# A helical minibinder for bacteriophage lambda head decoration protein D

This site on bacteriophage lambda head decoration protein D, from Succinivibrio, poses a mixed chemical problem. Aromatic and aliphatic side chains on its strands offer a surface for packing, while charged residues and exposed backbone groups nearby need either polar partners or water.

Target sequence: MADLRAVETTEYDKLFAGLNRDEIKTFPVVVASGQNLKRGALVTFANGKVSAVSAADGDTPASDVFGILTDDVDASDADTEGVVYVTGDFNKAAVIVPLGVDIEDFVKAARNVGIFLR

Starting binder, 94 residues: QDEDEDEDEDADAELVEILLRRMARNYGLPEAEAYYRRLKRRRRRPTAEELRQLLMQIAEVLRERRQQGGGDDNDEDAFAFLQAMLDVVERRLQ

Structure prediction before any mutation:
Amino acid sequence: MADLRAVETTEYDKLFAGLNRDEIKTFPVVVASGQNLKRGALVTFANGKVSAVSAADGDTPASDVFGILTDDVDASDADTEGVVYVTGDFNKAAVIVPLGVDIEDFVKAARNVGIFLR
Amino acid sequence: QDEDEDEDEDADAELVEILLRRMARNYGLPEAEAYYRRLKRRRRRPTAEELRQLLMQIAEVLRERRQQGGGDDNDEDAFAFLQAMLDVVERRLQ
């Protein structure tokens, strides 16, 4: 009988950019129904829930930045609980934004709330 | 006795301060930051009950604004945010 235990290397820590992990704070949230988000997704807070950030579109300004999702959350069918980082230093290349969205448009907004995209 | 409780209260107080500053900026509630600064001037960490009472005072400010100005989306987001902060603090009281 084979004893299959996956040995997970910790290569996924690429999301964090800083040496100061003690300054990373988390906050519980509800991910809005219809969202299917991965760890590292940059999110906004609206209507009591989080969803992926959005670029400006016509008369609608770009969304603000609330946090970075800590774990995959599949809210496709219903509002689903999740957790976001609300402060910290993050590797910009590992932070996820939707297709067609430029993360550079959010660097200042993130910095204003204590999220540093490096 | 669980001495780790003091470290957890420090983390909760820091989180509440960060989020109150976000409330002050994002929702036009400078009272949120002012109330927290008053607690910090006591030269001791606020307890979870003190943080809860602070958040309830801020909730009253929001209720008064709603009565005077009518509900817009900004006020609904502020209430939802405040409720989430209360949930964090209230877990520590149980």
């Amino acid at each position: 009988m084979a004893d299959l235990r996956a040995v997970e290397t910790t290569e996924y820590d690429k999301l964090f950019a800083g040496l100061n992990r003690d300054e990373i704070k988390t906050f519980p949230v509800v991910v809005a129904s219809g969202q299917n988000l991965k760890r590292g997704a940059l999110v906004t807070f609206a209507n009591g829930k989080v969803s992926a950030v959005s670029a400006a579109d016509g008369d609608t300004p770009a969304s603000d930045v609330f946090g970075i999702l800590t774990d995959d959350v599949d809210a496709s069918d219903a509002d689903t609980e999740g957790v976001v980082y609300v402060t910290g230093d993050f590797n910009k290349a590992a932070v996820i934004v939707p297709l067609g969205v430029d993360i550079e448009d959010f660097v200042k907004a993130a910095r204003n709330v204590g999220i540093f995209l490096r | 006795q669980d001495e780790d409780e003091d470290e957890d209260e420090d983390a909760d107080a820091e989180l509440v301060e960060i989020l109150l500053r976000r409330m002050a900026r994002n929702y036009g509630l400078p009272e949120a930051e002012a109330y927290y600064r008053r607690l910090k001037r006591r030269r001791r960490r606020p307890t979870a009950e003190e943080l809860r009472q602070l958040l309830m005072q801020i909730a009253e400010v929001l209720r008064e604004r709603r009565q005077q100005g009518g509900g817009d989306d900004n006020d609904e987001d502020a209430f939802a945010f405040l409720q989430a902060m209360l949930d964090v603090v209230e877990r520590r009281l149980q």

The binder meets the site with helices 1 and 4, which approach the target's F27, F45 and F66. All complexes here are modelled, and all binding outcomes are predicted from those models rather than measured. Each variant is compared with the parent sequence, meaning the best design up to that point. Mutations always refer to the binder.

## The contact faces of helices 1 and 4

The variant combining I18L and D77M is predicted to impair binding. In the parent, I18 on helix 1 rests on target T87, while D77 on helix 4 lies against target A46 and hydrogen-bonds to the backbone of N47 and G48. Methionine cannot replace those bonds, but the variant has no reliable pose and neither mutation can be blamed individually.

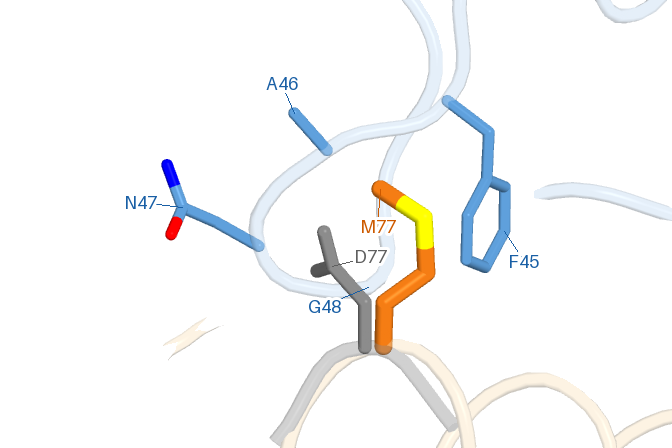
D77M near target F45, A46, N47 and G48, with the variant laid onto the parent's pose and the old side chain gray, the new one orange and target residues blue. Here and below, any dashes link polar atoms that lie close in one sampled model; the description keeps to bonds found in a majority of the models.

E14W with A84V is disfavored by the calculation. Binder E14 forms a salt bridge with target K25, and A84 sits against target F27. Tryptophan removes the charge, and β-branched valine suits a helix less well than alanine. Either could matter, though the model places this variant too uncertainly to tell.

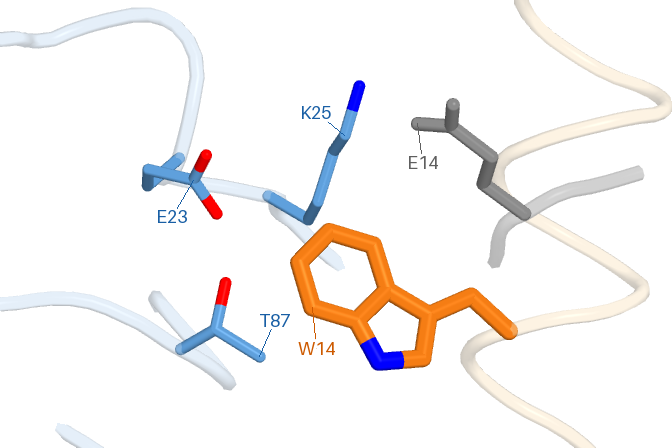
E14W with target E23, K25 and T87.

A variant carrying R22A and Y27F is expected to be a weaker binder. The binder's R22 hydrogen-bonds to the backbone of target F66, V86 and V113 and packs against both valines, whereas its Y27 only grazes target F45. Losing the arginine network is the likelier cause, but the mutations come together and yield no dependable pose.

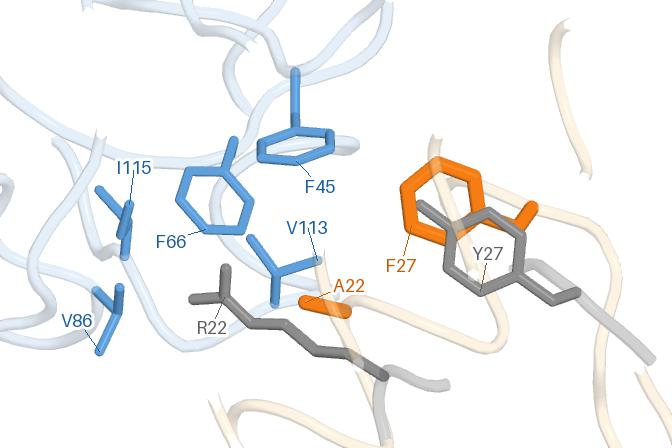
R22A and Y27F with target F45, F66, V86, V113 and I115.

Pairing D77M with M85Y is predicted to impair binding. The aspartate's hydrogen-bonding group is again removed, and a rigid ring replaces the flexible methionine lying on target F27. The binding mode is unresolved. Both variants containing D77M fare poorly, which casts suspicion on it without isolating it.

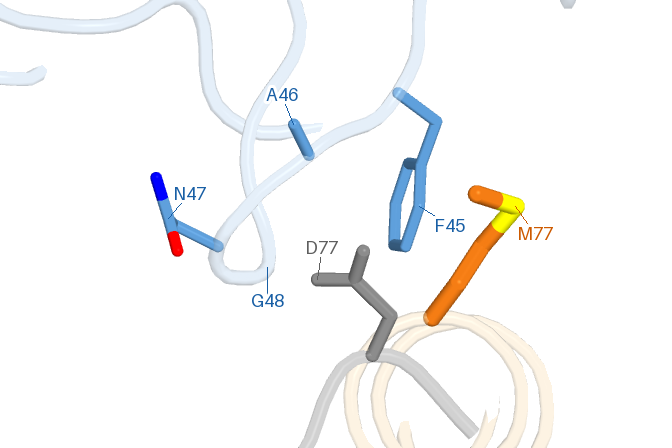
D77M near target F45, A46, N47 and G48, with the variant superposed on the parent's pose.

## The aromatic patch and its surroundings

F81L is expected to give a stronger binder. Leucine at this helix 4 position contacts the same target rings as phenylalanine did, F27, F45 and F66, and binder L15 now packs against F27 too. The smaller side chain may let both helices settle more comfortably on the patch. F81L enters the parent sequence.

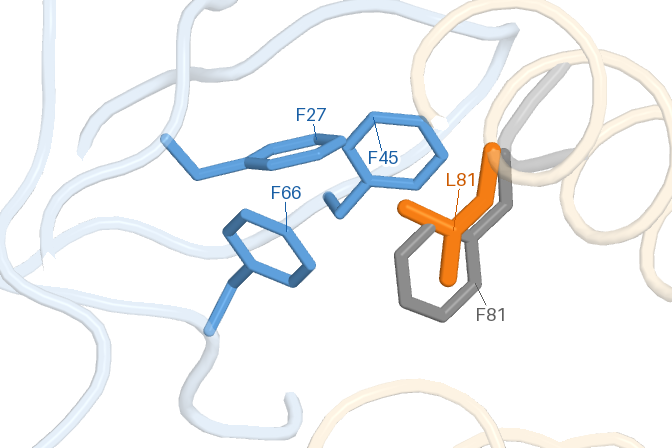
F81L among target F27, F45 and F66.

The calculation favors V16F together with A59R. Neither position, on helices 1 and 3 respectively, makes lasting contact with the target before or after, and binder R25 loses a hydrogen bond to the backbone of target N112. The contacts do not explain the gain, which may arise within the binder's own fold. Both mutations are carried forward.

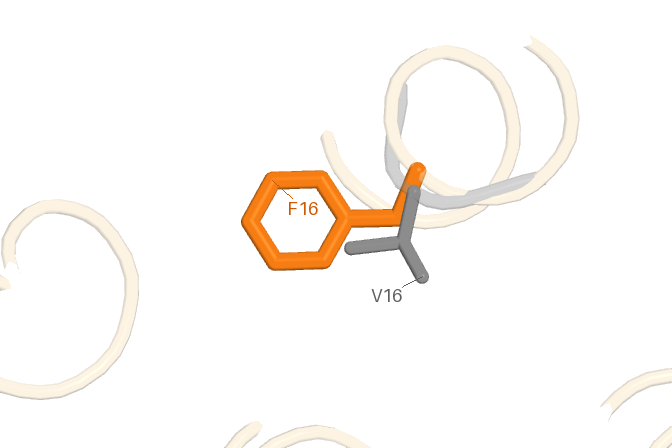
V16F, with no target residue near enough to be drawn.

L15Y with D77S leaves predicted binding about the same. In this parent, L15 only brushes target K25, T26, F27 and V86, whereas tyrosine packs on F27. Serine gives up the aspartate's packing on target F45 and A46 and its bond to the N47 backbone, keeping just a light touch on F45. Binder I18, L19 and A84 gain contacts with target K25, F66 and F45 respectively, while L81 leaves F27. Gains and losses may cancel, and the parent is retained.

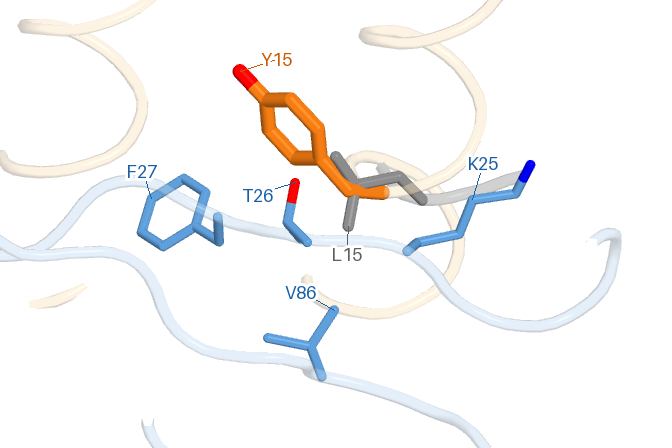
L15Y with target K25, T26, F27 and V86.

## Helix 1 and the polar groups it faces

R22I is predicted to impair binding. Isoleucine packs against target F66 and V113 but cannot make arginine's hydrogen bonds to the backbone of F66, V86 and V113. Binder I18 and L19 gain some packing, and D77 loses its contact with target F45. The added nonpolar contact apparently does not make up for leaving those backbone groups without their partner.

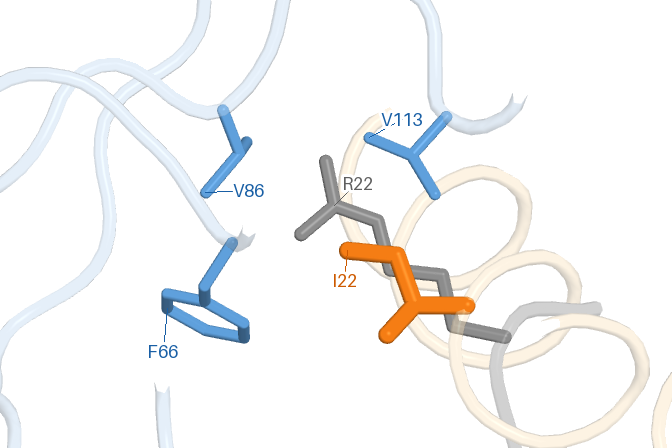
R22I with target F66, V86 and V113.

The N26K variant is expected to be a stronger binder. Asparagine hardly reaches target V113, while the longer, positively charged lysine forms a salt bridge with D64 in a target loop. This charge pair plausibly accounts for the gain, even though binder D77 no longer packs on target F45. N26K joins the parent sequence.

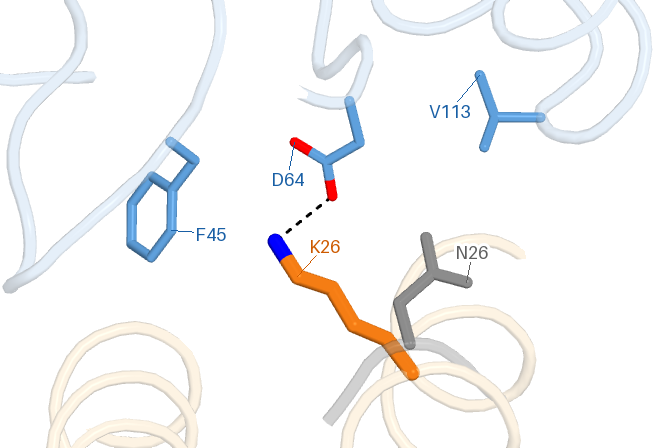
N26K with target F45, D64 and V113.

## Side chains around target F27 and T87

L15Q is disfavored by the calculation. Leucine, which in the current parent packs on target T26 and F27, gives way to a glutamine that hydrogen-bonds to the T26 backbone. Binder V88 also gains contact with F27. Given that tyrosine was tolerated here alongside D77S, covering the target ring seems more valuable than adding this hydrogen bond.

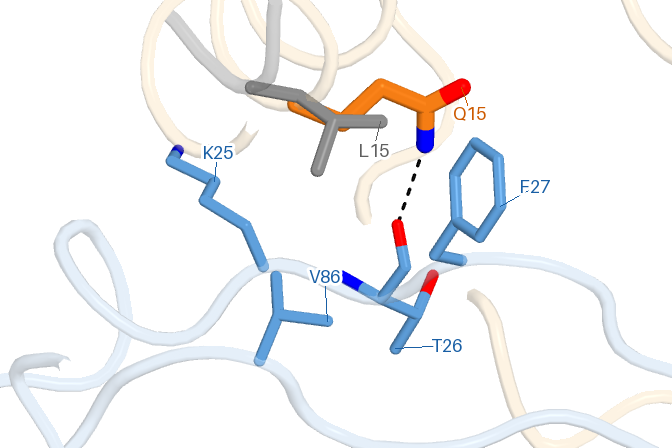
L15Q with target K25, T26, F27 and V86.

M85Q is predicted to impair binding severely. The helix 4 methionine lies on target F27, and the glutamine variant has no reliable pose. The two side chains are similar in length, so the likely problem is a polar amide where the ring needs nonpolar cover.

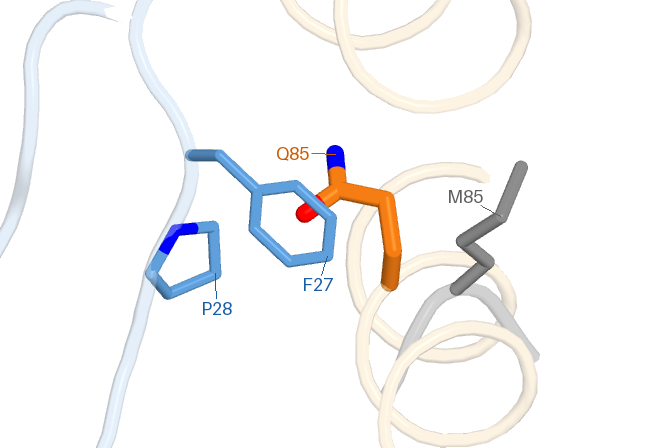
M85Q near target F27 and P28, with the variant laid onto the parent's pose.

With L19V, the design is expected to be a much weaker binder. Leucine on helix 1 spans target F27 and F66, but the shorter valine reaches only F27. Lost reach, perhaps compounded by valine's lower helix propensity, is a reasonable explanation.

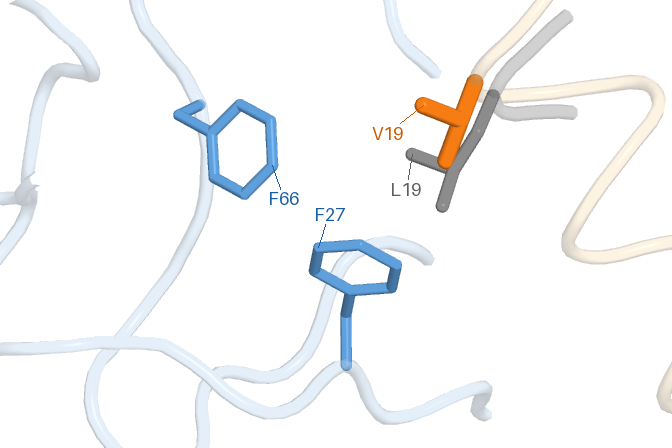
L19V with target F27 and F66.

The calculation disfavors A11S combined with I18L. Binder residue 11 skims target K25 as either alanine or serine, and residue 18 rests on target T87 as either isoleucine or leucine. These unchanged contacts leave the decline unexplained. I18L has now appeared in two disfavored pairs, though never alone.

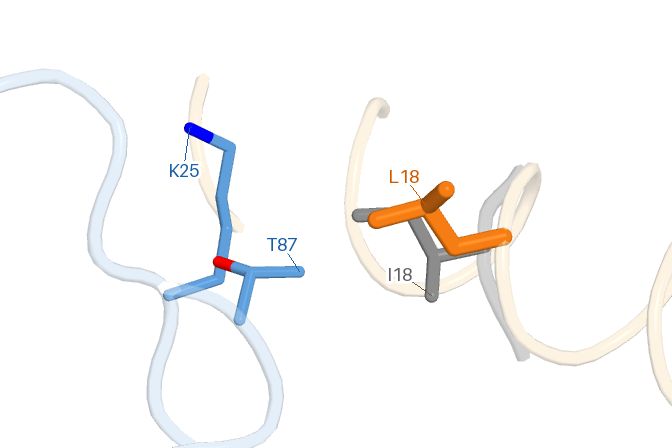
I18L with target K25 and T87.

I18E is predicted to impair binding greatly. Glutamate still lies against target T87, and binder L15 gains contact with target V86. The probable cost is chemical: a carboxylate is partly shielded from water without gaining a salt bridge, where isoleucine paid no such penalty.

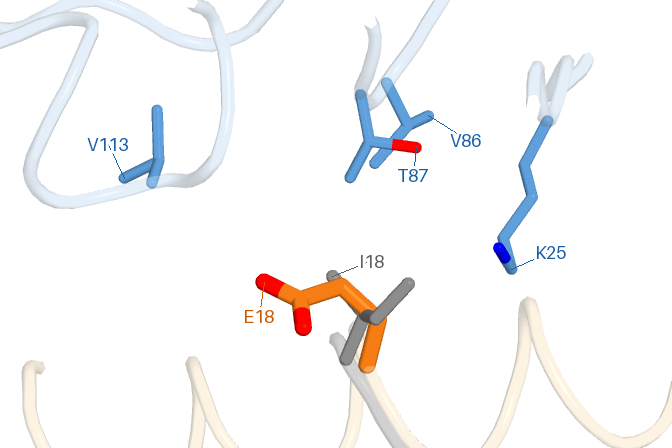
I18E with target K25, V86, T87 and V113.

## The middle and far end of helix 1

L19G with R22F is expected to produce a far weaker binder. Glycine removes the side chain bridging target F27 and F66, and phenylalanine cannot supply arginine's backbone hydrogen bonds. The model finds no convincing placement. Both positions are sensitive to single mutations, so both may contribute.

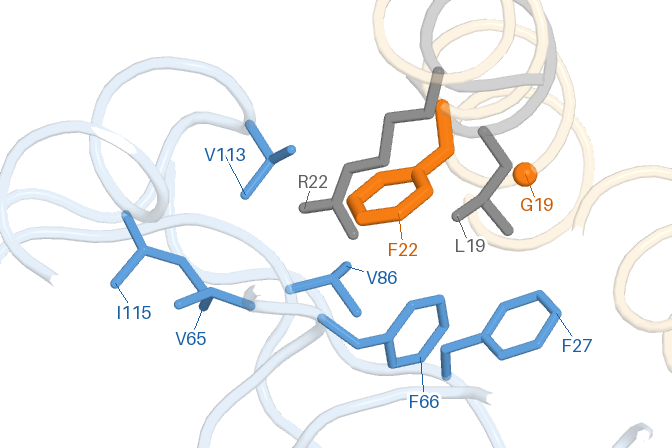
R22F and L19G with target F27, V65, F66, V86, V113 and I115.

Y27R is strongly disfavored by the calculation. The binder's tyrosine makes only a glancing contact with target F45, and arginine holds no steady contact at all. So small a change in contacts hardly explains the size of the effect. The ring may support the binder's fold or shelter the edge of the interface.

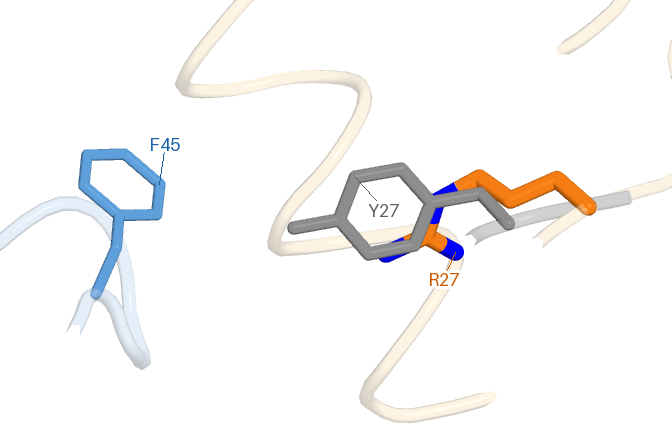
Y27R with target F45.

R22K is predicted to impair binding sharply. Lysine keeps hydrogen bonds to the backbone of target F66, V86 and V113 and packs on F66 and V113, so lost partners are not the explanation. Binder V88 gains contact with target F27, while binder E14 comes close to the like-charged target E23. Arginine's broad, planar guanidinium may set a geometry that none of the tested replacements reproduces.

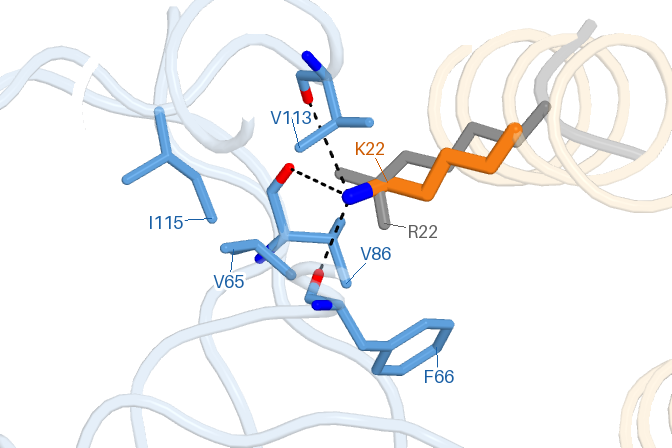
R22K with target V65, F66, V86, V113 and I115.

## Helix 4 over the target's phenylalanines

A variant with A11H and L81I is expected to be a weaker binder. Histidine, like alanine, only brushes target K25. At binder position 81, leucine contacts target F27, F45 and F66, but isoleucine keeps only F45. Branching nearer the backbone probably fits this patch poorly, although an effect of A11H cannot be excluded.

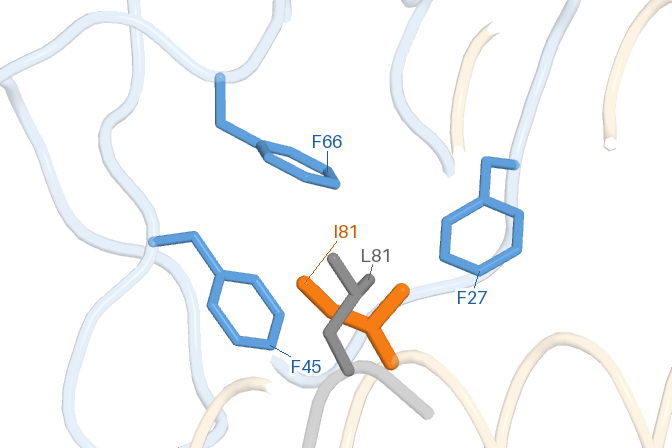
L81I with target F27, F45 and F66.

D2S with A84M is predicted to improve binding. Binder residue 2 lies in a loop and makes no sustained target contact in either form. Alanine at 84 packs only on target F27, while methionine extends across F27, V29 and F45. That wider nonpolar coverage is the likelier source of the gain, though it is not tested alone. Both mutations are kept.

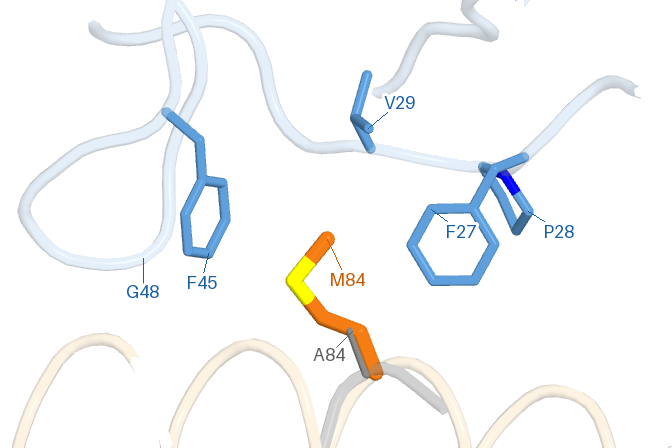
A84M with target F27, P28, V29, F45 and G48.

## What the target wants from a binder

The best design carries D2S, V16F, N26K, A59R, F81L and A84M. It is expected to be a much stronger binder than the starting sequence, and its interface is modelled with confidence.

Final binder: QSEDEDEDEDADAELFEILLRRMARKYGLPEAEAYYRRLKRRRRRPTAEELRQLLMQIREVLRERRQQGGGDDNDEDAFALLQMMLDVVERRLQ

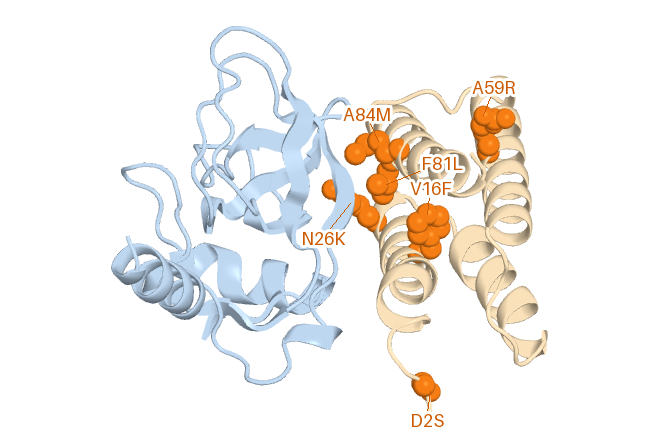
The final complex, with the target pale blue, the binder pale orange and side chains that differ from the start shown as orange spheres.

The predictions favor nonpolar cover over target F27, F45 and F66, supplied by binder L15, L19, L81, M84 and M85. Shape matters: leucine is preferred to phenylalanine at 81 and to valine at 19, and methionine appears to use the room available at 84. At the edges, binder I18 rests on target T87 and V88 on target P28.

Around this patch, the favored design places arginine at 22 against the target's backbone, lysine at 26 opposite target D64, and glutamate at 14 opposite target K25. Binder D77 bonds to the target's N47 backbone, though serine is tolerated there alongside L15Y.

The calculations argue against glutamine at binder positions 15 and 85, a negative charge at 18, a shortened side chain at 19, and arginine in place of Y27. They also favor leaving R22 intact, since even lysine, with the same charge and backbone partners, is predicted to bind far more weakly.